The starting design is a 93-residue helical minibinder against a DUF4352 domain-containing protein from an unclassified Arthrobacter.

Target: MTDNGKTVASFVIKSIQVDPKCTNPSAMPSKNGHFVALEVSMQTDAALAESVNPQFGLAGYAWKAIAANGTTFNGDLMSFESIMCLPEAENFPSALGPGEKATGKIILDVPTPTGVLVHKQGFMPTGWEWQYPAK

Starting design: SREIRRLLLRLIDMTEDLVDQVDEEGKKELLKLAKRMLSILRQIKKRPSKKKAREFMELFLEVQREFKFSQKVEIMMDNIFPVATKYVWRAFQ

The predicted pose of the binder on its target:
Amino acid sequence: MTDNGKTVASFVIKSIQVDPKCTNPSAMPSKNGHFVALEVSMQTDAALAESVNPQFGLAGYAWKAIAANGTTFNGDLMSFESIMCLPEAENFPSALGPGEKATGKIILDVPTPTGVLVHKQGFMPTGWEWQYPAK
Amino acid sequence: SREIRRLLLRLIDMTEDLVDQVDEEGKKELLKLAKRMLSILRQIKKRPSKKKAREFMELFLEVQREFKFSQKVEIMMDNIFPVATKYVWRAFQ
């Protein structure tokens, strides 16, 4: 069951960590200033197969960060550095098909150590927000 | 790899199909996208160097960020993303 999910998919952000330890030997420092790690657990309903797009995910281009002063960061939160922070196996998959589930981490590259993360894909009527660090 | 090359060619074909369905501003964006994707295809190798892998992923992410005028194209880019990351990871294995 989800706080923010649609009838065909549900997910939860299990944890939010600012400036996580990057465990990939080839990891590089954040491009924008800070990393934020989201531990995501998601599952999709078999009914997703009937959708126009029979998959669901938290696409990297759809993330925004809003600083504590209300300023929206116009840059991209998914960067090469954010992708390389953790080993490939620990990364959350880009999308799930019908009747699937996964747990993993999304690393976002943000300019400030506090704020609000927003995820809204342009074809969906609603989006989601999370404060970081978690309250 | 040949899988990412195939997927990128399919994406280019989709942008060509969309060209007649958009205004002049959208047409400019589609042509820009097609040119950038052809640049990516010319650089595809079986195992890229670390420098080439970084250049490829940064270009791919830039293209994905600018990809907002069609749900079909957004979906295709999302499907290509995991294949693109596997290609990049070969340089760091």

The binder presents its third and fourth helices to the target. On the third, Met57 and Leu61 cover a largely hydrophobic target patch of Met78, Ser79, Phe80 and Ile83. On the fourth, Phe81, Trp89 and Phe92 extend the coverage toward target Ser94, Met84 and Ser26. Binder Gln64, Glu74 and Asp78 gather around target Tyr61, while Arg54, Arg65 and Lys86 form salt bridges with target Glu81, Asp76 and Glu88, respectively. All structures and binding outcomes here are computed, not measured.

## Variant 1: Gln71→Arg

Binder Gln71, on the fourth helix, rests against target Phe123. With arginine there, the design is predicted to bind better and becomes the current lead. The partner remains Phe123, whose aromatic ring may favor the longer, cationic side chain.

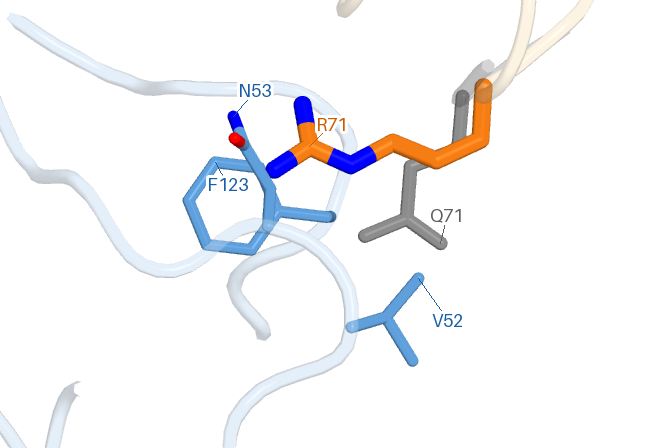
Gln71→Arg near target Val52, Asn53 and Phe123, with the old side chain gray, the new one orange and target residues blue. The close-ups each come from a single predicted structure, whose polar contacts are dashed; the text counts only contacts that most of the models share.

## Variant 2: Gln64→Glu

On the binder's third helix, Gln64 touches target Tyr61. Glutamate is predicted to destabilize the complex greatly, so the lead stands. Glu64 still reaches the ring, but binder Asp78 loses it, and binder Asn79 loses a hydrogen bond to target Gln55. A further acid near binder Glu74 and Asp78 may crowd the site with negative charge.

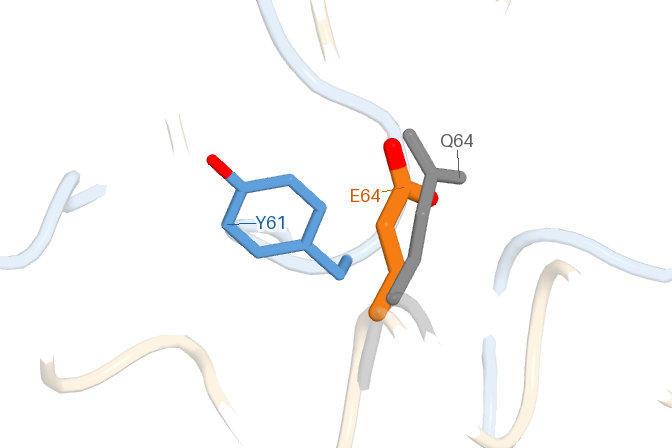
Gln64→Glu beside target Tyr61.

## Variant 3: Phe92→Ile

Near the binder's C-terminus, Phe92 lies against target Ser26, Phe80 and Met84, with a backbone hydrogen bond to Ser26. The substitution is predicted to be harmless but no improvement, and is not kept. Isoleucine retains only Met84; small gains elsewhere, including binder Phe60 against target Tyr61, may compensate.

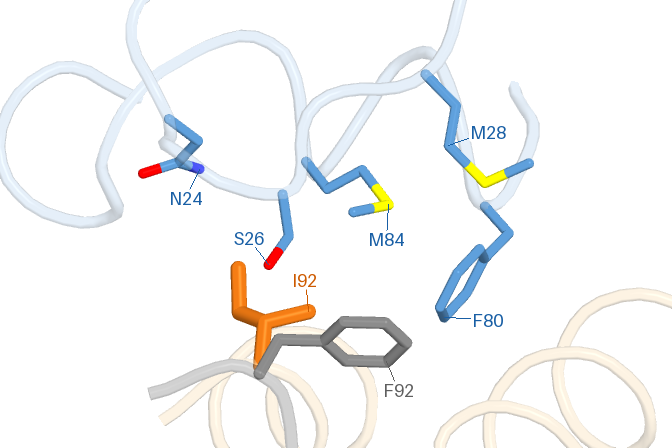
Phe92→Ile with target Ser26, Phe80 and Met84.

## Variant 4: Asp78→Gly

Binder Asp78, midway along the fourth helix, contacts target Tyr61 and hydrogen-bonds to it. The glycine variant is predicted to bind more weakly and is dropped. Gly78 only grazes target Gln55 and Ser94. Losing the side chain probably uncovers Tyr61, and glycine may also loosen the helix.

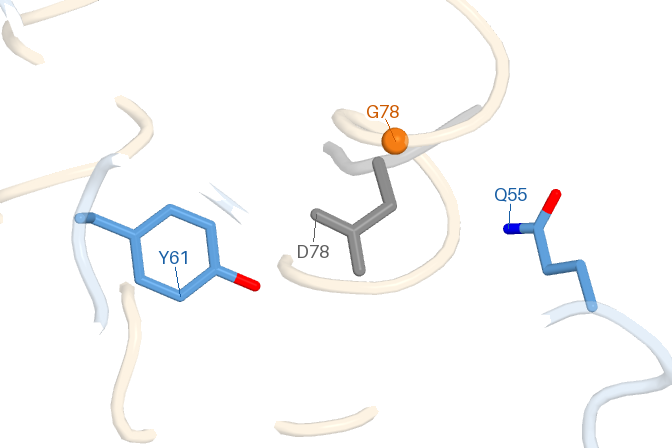
Asp78→Gly near target Gln55 and Tyr61.

## Variant 5: Lys86→Val

In the current lead, Lys86 on the binder's fourth helix makes only marginal contact with target Glu88. Valine is predicted to be very harmful and is rejected. The binder can no longer be placed reliably. So light a contact does not explain this, though lost charge or valine's poor fit in helices could contribute.

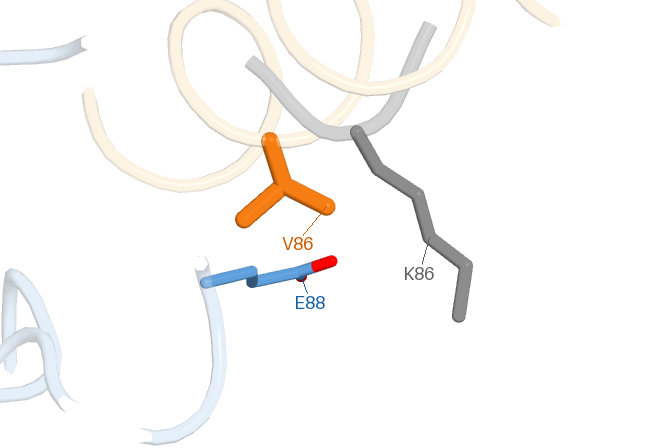
Lys86→Val near target Glu88.

## Variant 6: Glu58→Lys and Leu61→Lys

Both sit on the binder's third helix, Glu58 near the like-charged target Glu81 and Leu61 against target Met78, Ser79 and Ile83. Together the lysines are predicted to destabilize the complex severely, leaving the lead unchanged. No dependable binding arrangement emerges. Burying a charge at position 61 is a plausible cause, but neither substitution is tested alone.

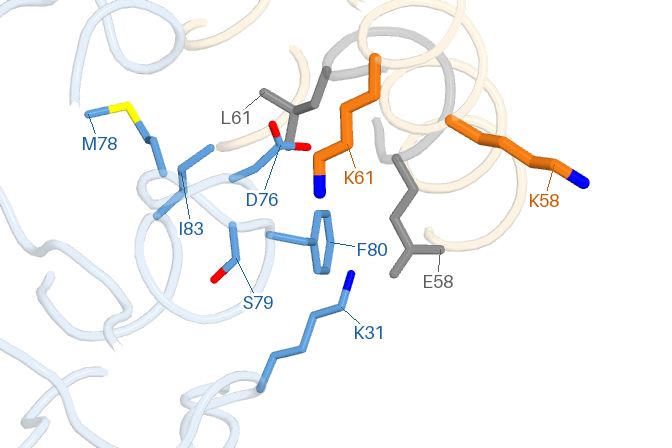
Glu58→Lys and Leu61→Lys near target Met78, Ser79, Phe80 and Ile83.

## Variant 7: Arg71→Leu and Phe81→Trp

Binder Arg71 touches target Phe123, while binder Phe81 sits between target Met78 and Ser94. This pair is predicted to bind worse and is set aside. Leu71 keeps Phe123, and Trp81 adds target Ile83 and a hydrogen bond to Ser94, but binder Asp78 slips off target Tyr61. The larger ring may shift the helix, or the arginine may be missed.

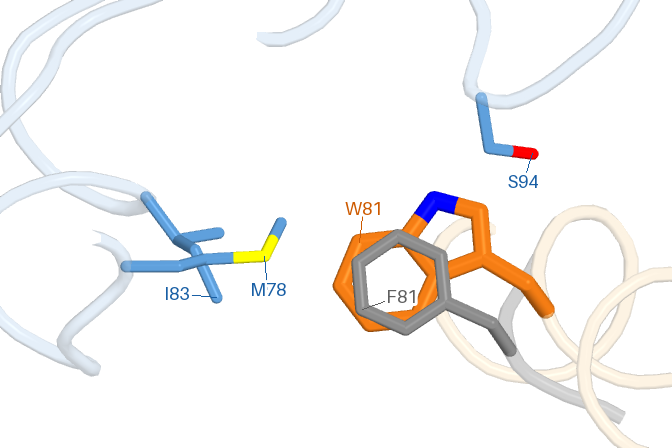
Phe81→Trp among target Met78, Ile83 and Ser94.

## Variant 8: Arg71→Glu and Phe81→Gln

The same binder positions, facing target Phe123 and the Met78–Ser94 surface, now take polar side chains. The combination is predicted to be harmful and is not retained. Glu71 scarcely reaches Phe123, and Gln81 keeps Ser94 but loses Met78. Reduced nonpolar contact at either site could be responsible.

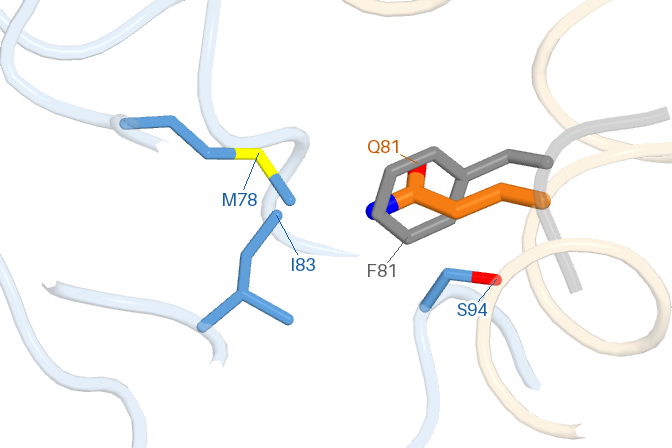
Phe81→Gln among target Met78, Ile83 and Ser94.

## Variant 9: Lys86→Pro

Binder Lys86, at the fringe of target Glu88, is replaced with proline. The variant is predicted to bind far more weakly and is discarded. Its placement is uncertain, as with valine. Both residues remove the charge and suit helices poorly, so either effect could underlie both results.

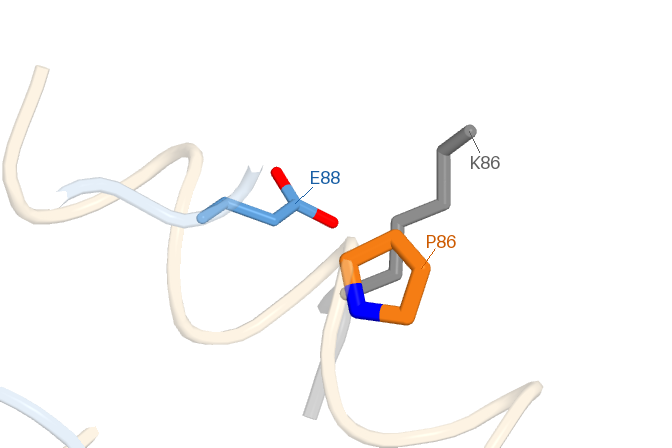
Lys86→Pro near target Glu88.

## Variant 10: Glu74→Tyr

Early in the binder's fourth helix, Glu74 leans on target Tyr61 and hydrogen-bonds to it. Tyrosine is predicted to bind worse, so the lead holds. It touches target Tyr61, Gln121 and Phe123 and hydrogen-bonds to Gln121, while binder Asp78 loses its packing against Tyr61. The bulky ring may gain its contacts at that neighbor's expense.

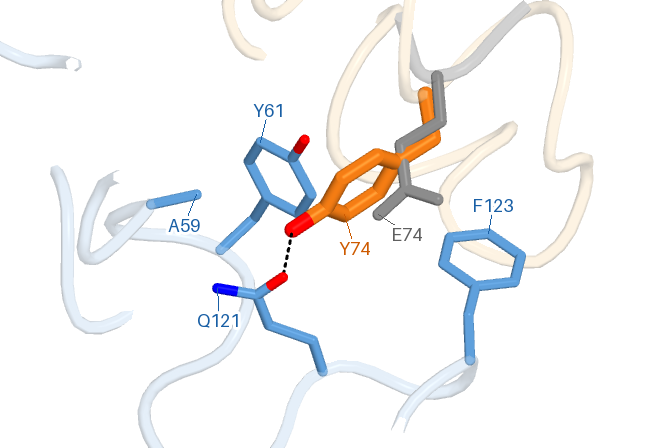
Glu74→Tyr with target Tyr61, Gln121 and Phe123.

## Variant 11: Arg54→Gln and Glu74→Leu

Binder Arg54, on the third helix, touches target Phe80 and pairs with target Glu81; binder Glu74 hydrogen-bonds to target Tyr61. These substitutions are predicted to stabilize the complex greatly, and both enter the current lead. Gln54 keeps Phe80 without the salt bridge, and Leu74 only brushes Tyr61. Elsewhere, binder Arg65, Pro82 and Thr85 gain target Gly75, Ser94 and Ile83, respectively, although Arg65 loses its salt bridge. The binder may seat better with less charge to bury, but neither substitution can be credited alone.

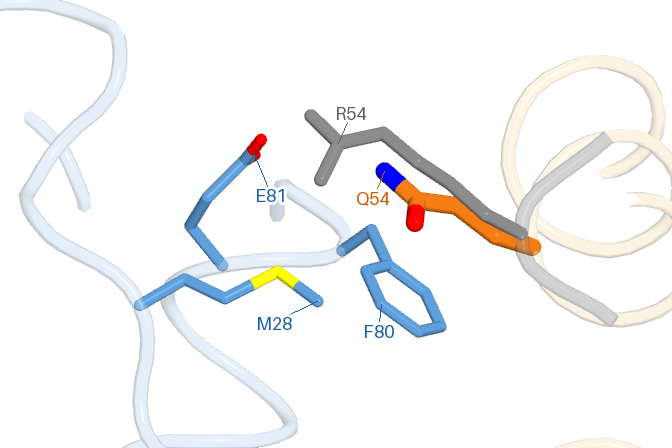
Arg54→Gln near target Met28, Phe80 and Glu81.

## Variant 12: Arg65→Asn

On the binder's third helix, Arg65 now lies along target loop residues Gly75 and Asp76. Asparagine leaves predicted binding about the same and is not adopted. It keeps Asp76 and trades Gly75 for target Tyr61, suggesting that positive charge is dispensable here.

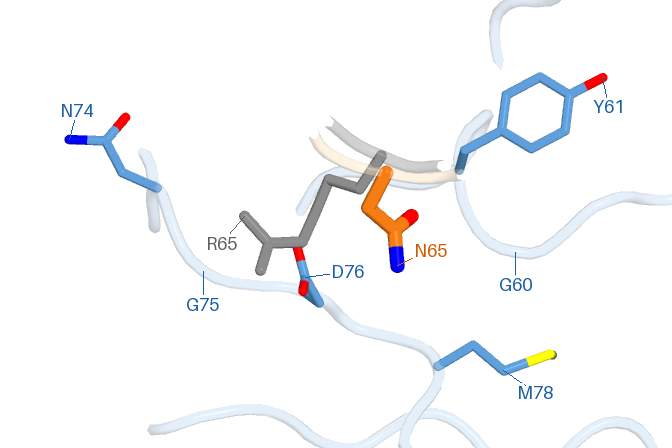
Arg65→Asn near target Tyr61, Gly75 and Asp76.

## Variant 13: Leu61→Ile and Gln64→Glu

Binder Leu61 contacts target Ser79 and Ile83, and binder Gln64 contacts target Tyr61. The pair is predicted to be harmless, with no gain, so the lead stays. Ile61 touches target Asp76 and Ser79, Glu64 remains on Tyr61, and binder Arg65 regains its salt bridge. Glutamate may be tolerated now because binder Glu74 is gone, though the other intervening changes could also matter.

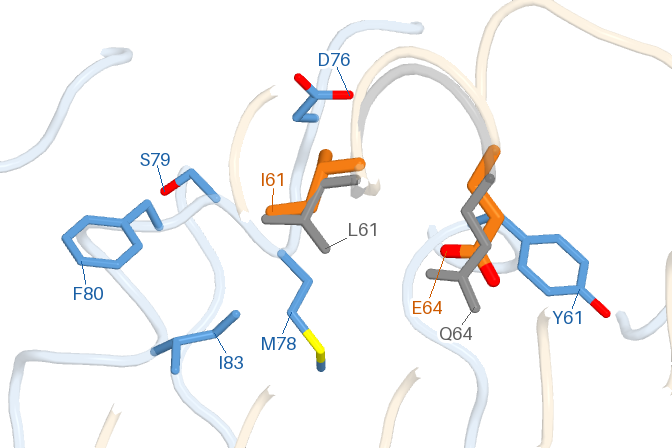
Leu61→Ile and Gln64→Glu near target Tyr61, Asp76, Ser79 and Ile83.

## Variant 14: Met57→Phe and Phe81→Tyr

Binder Met57 covers target Phe80 and Ile83, while binder Phe81 meets target Met78 and Ser94. The variant is predicted to bind more weakly and is dropped. Phe57 keeps both partners, but Tyr81 loses Met78, and binder Leu61 loses Ile83. Either the stiffer ring at 57 or the added hydroxyl at 81 may disturb this hydrophobic patch.

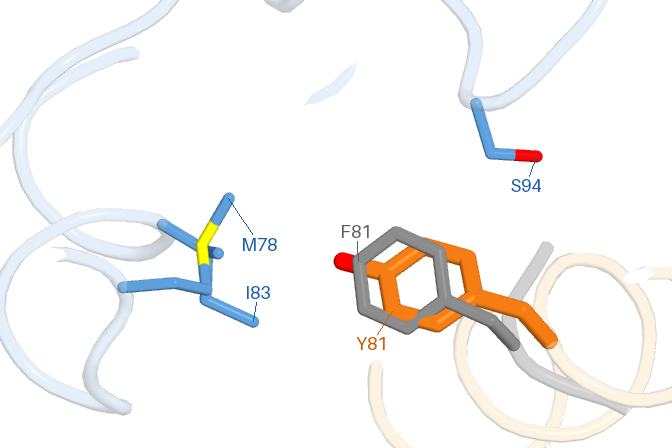
Phe81→Tyr among target Met78, Ile83 and Ser94.

## Variant 15: Arg65→Phe

Binder Arg65, against target Gly75 and Asp76, is exchanged for an aromatic residue. Phenylalanine is predicted to be helpful, and this becomes the current lead. It keeps both loop contacts and adds target Tyr61, while target Met78 passes from binder Phe81 to Leu61. The ring probably spans the loop and the tyrosine more fully than arginine or asparagine does.

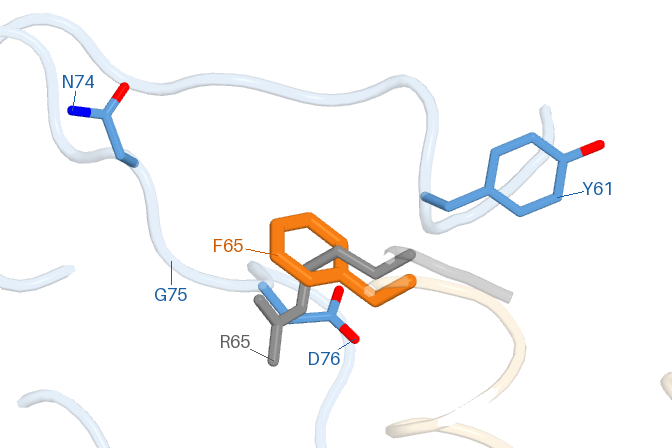
Arg65→Phe with target Tyr61, Gly75 and Asp76.

## Variant 16: Pro82→Asn

Within the binder's fourth helix, Pro82 rests against target Ser94. Asparagine is predicted to bind about as well, and proline is retained. Asn82 hydrogen-bonds to Ser94, apparently an even exchange for the nonpolar contact.

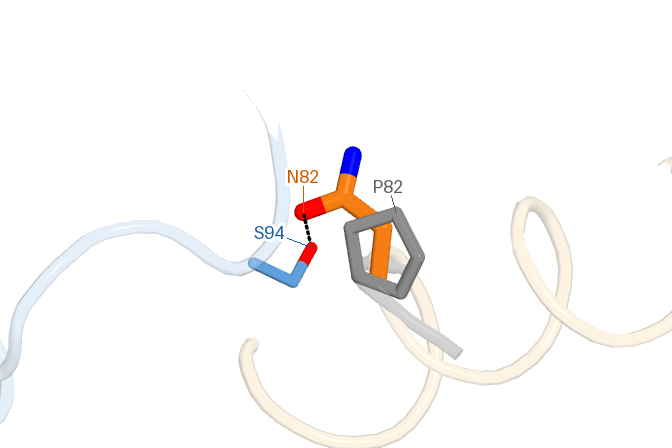
Pro82→Asn beside target Ser94.

## What the target wants

The best design overall is variant 15, which carries Arg54→Gln, Arg65→Phe, Gln71→Arg and Glu74→Leu. It has a confidently modelled interface and is predicted to bind far more tightly than the start.

Final design: SREIRRLLLRLIDMTEDLVDQVDEEGKKELLKLAKRMLSILRQIKKRPSKKKAQEFMELFLEVQFEFKFSRKVLIMMDNIFPVATKYVWRAFQ

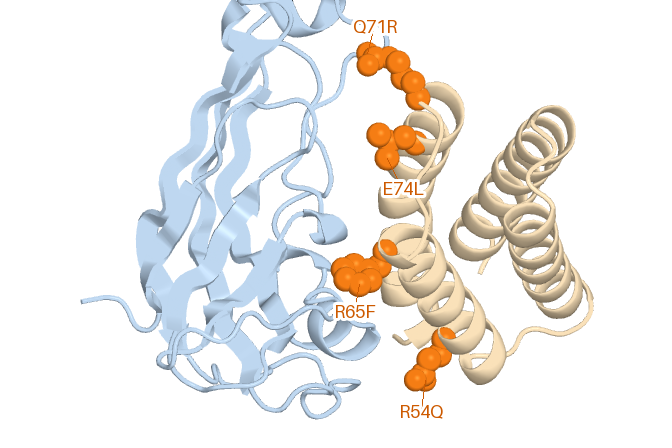
The final complex, with the target pale blue, the binder pale orange and side chains that differ from the start as orange spheres.

The predictions favor hydrophobic coverage of target Met78, Phe80 and Ile83 by binder Met57, Leu61 and Phe81. Every replacement of Phe81 fares worse, though always alongside another substitution. Binder Trp89, never varied, and Phe92 continue this surface, with isoleucine tolerated at 92.

Around target Tyr61, they favor an aromatic ring at binder position 65, aspartate over glycine at 78 and, as the safer choice, neutral glutamine at 64. Binder Gln54 and Leu74 are favored as a pair, and arginine is preferred to glutamine at 71, near target Phe123. Position 82 accepts proline or asparagine.

The predictions argue against valine or proline in place of binder Lys86, paired lysines at 58 and 61, tyrosine at 74, and crowding acids around target Tyr61. Added hydrogen bonds do not reliably improve predicted binding, and the starting salt bridges to target Asp76 and Glu81 appear expendable.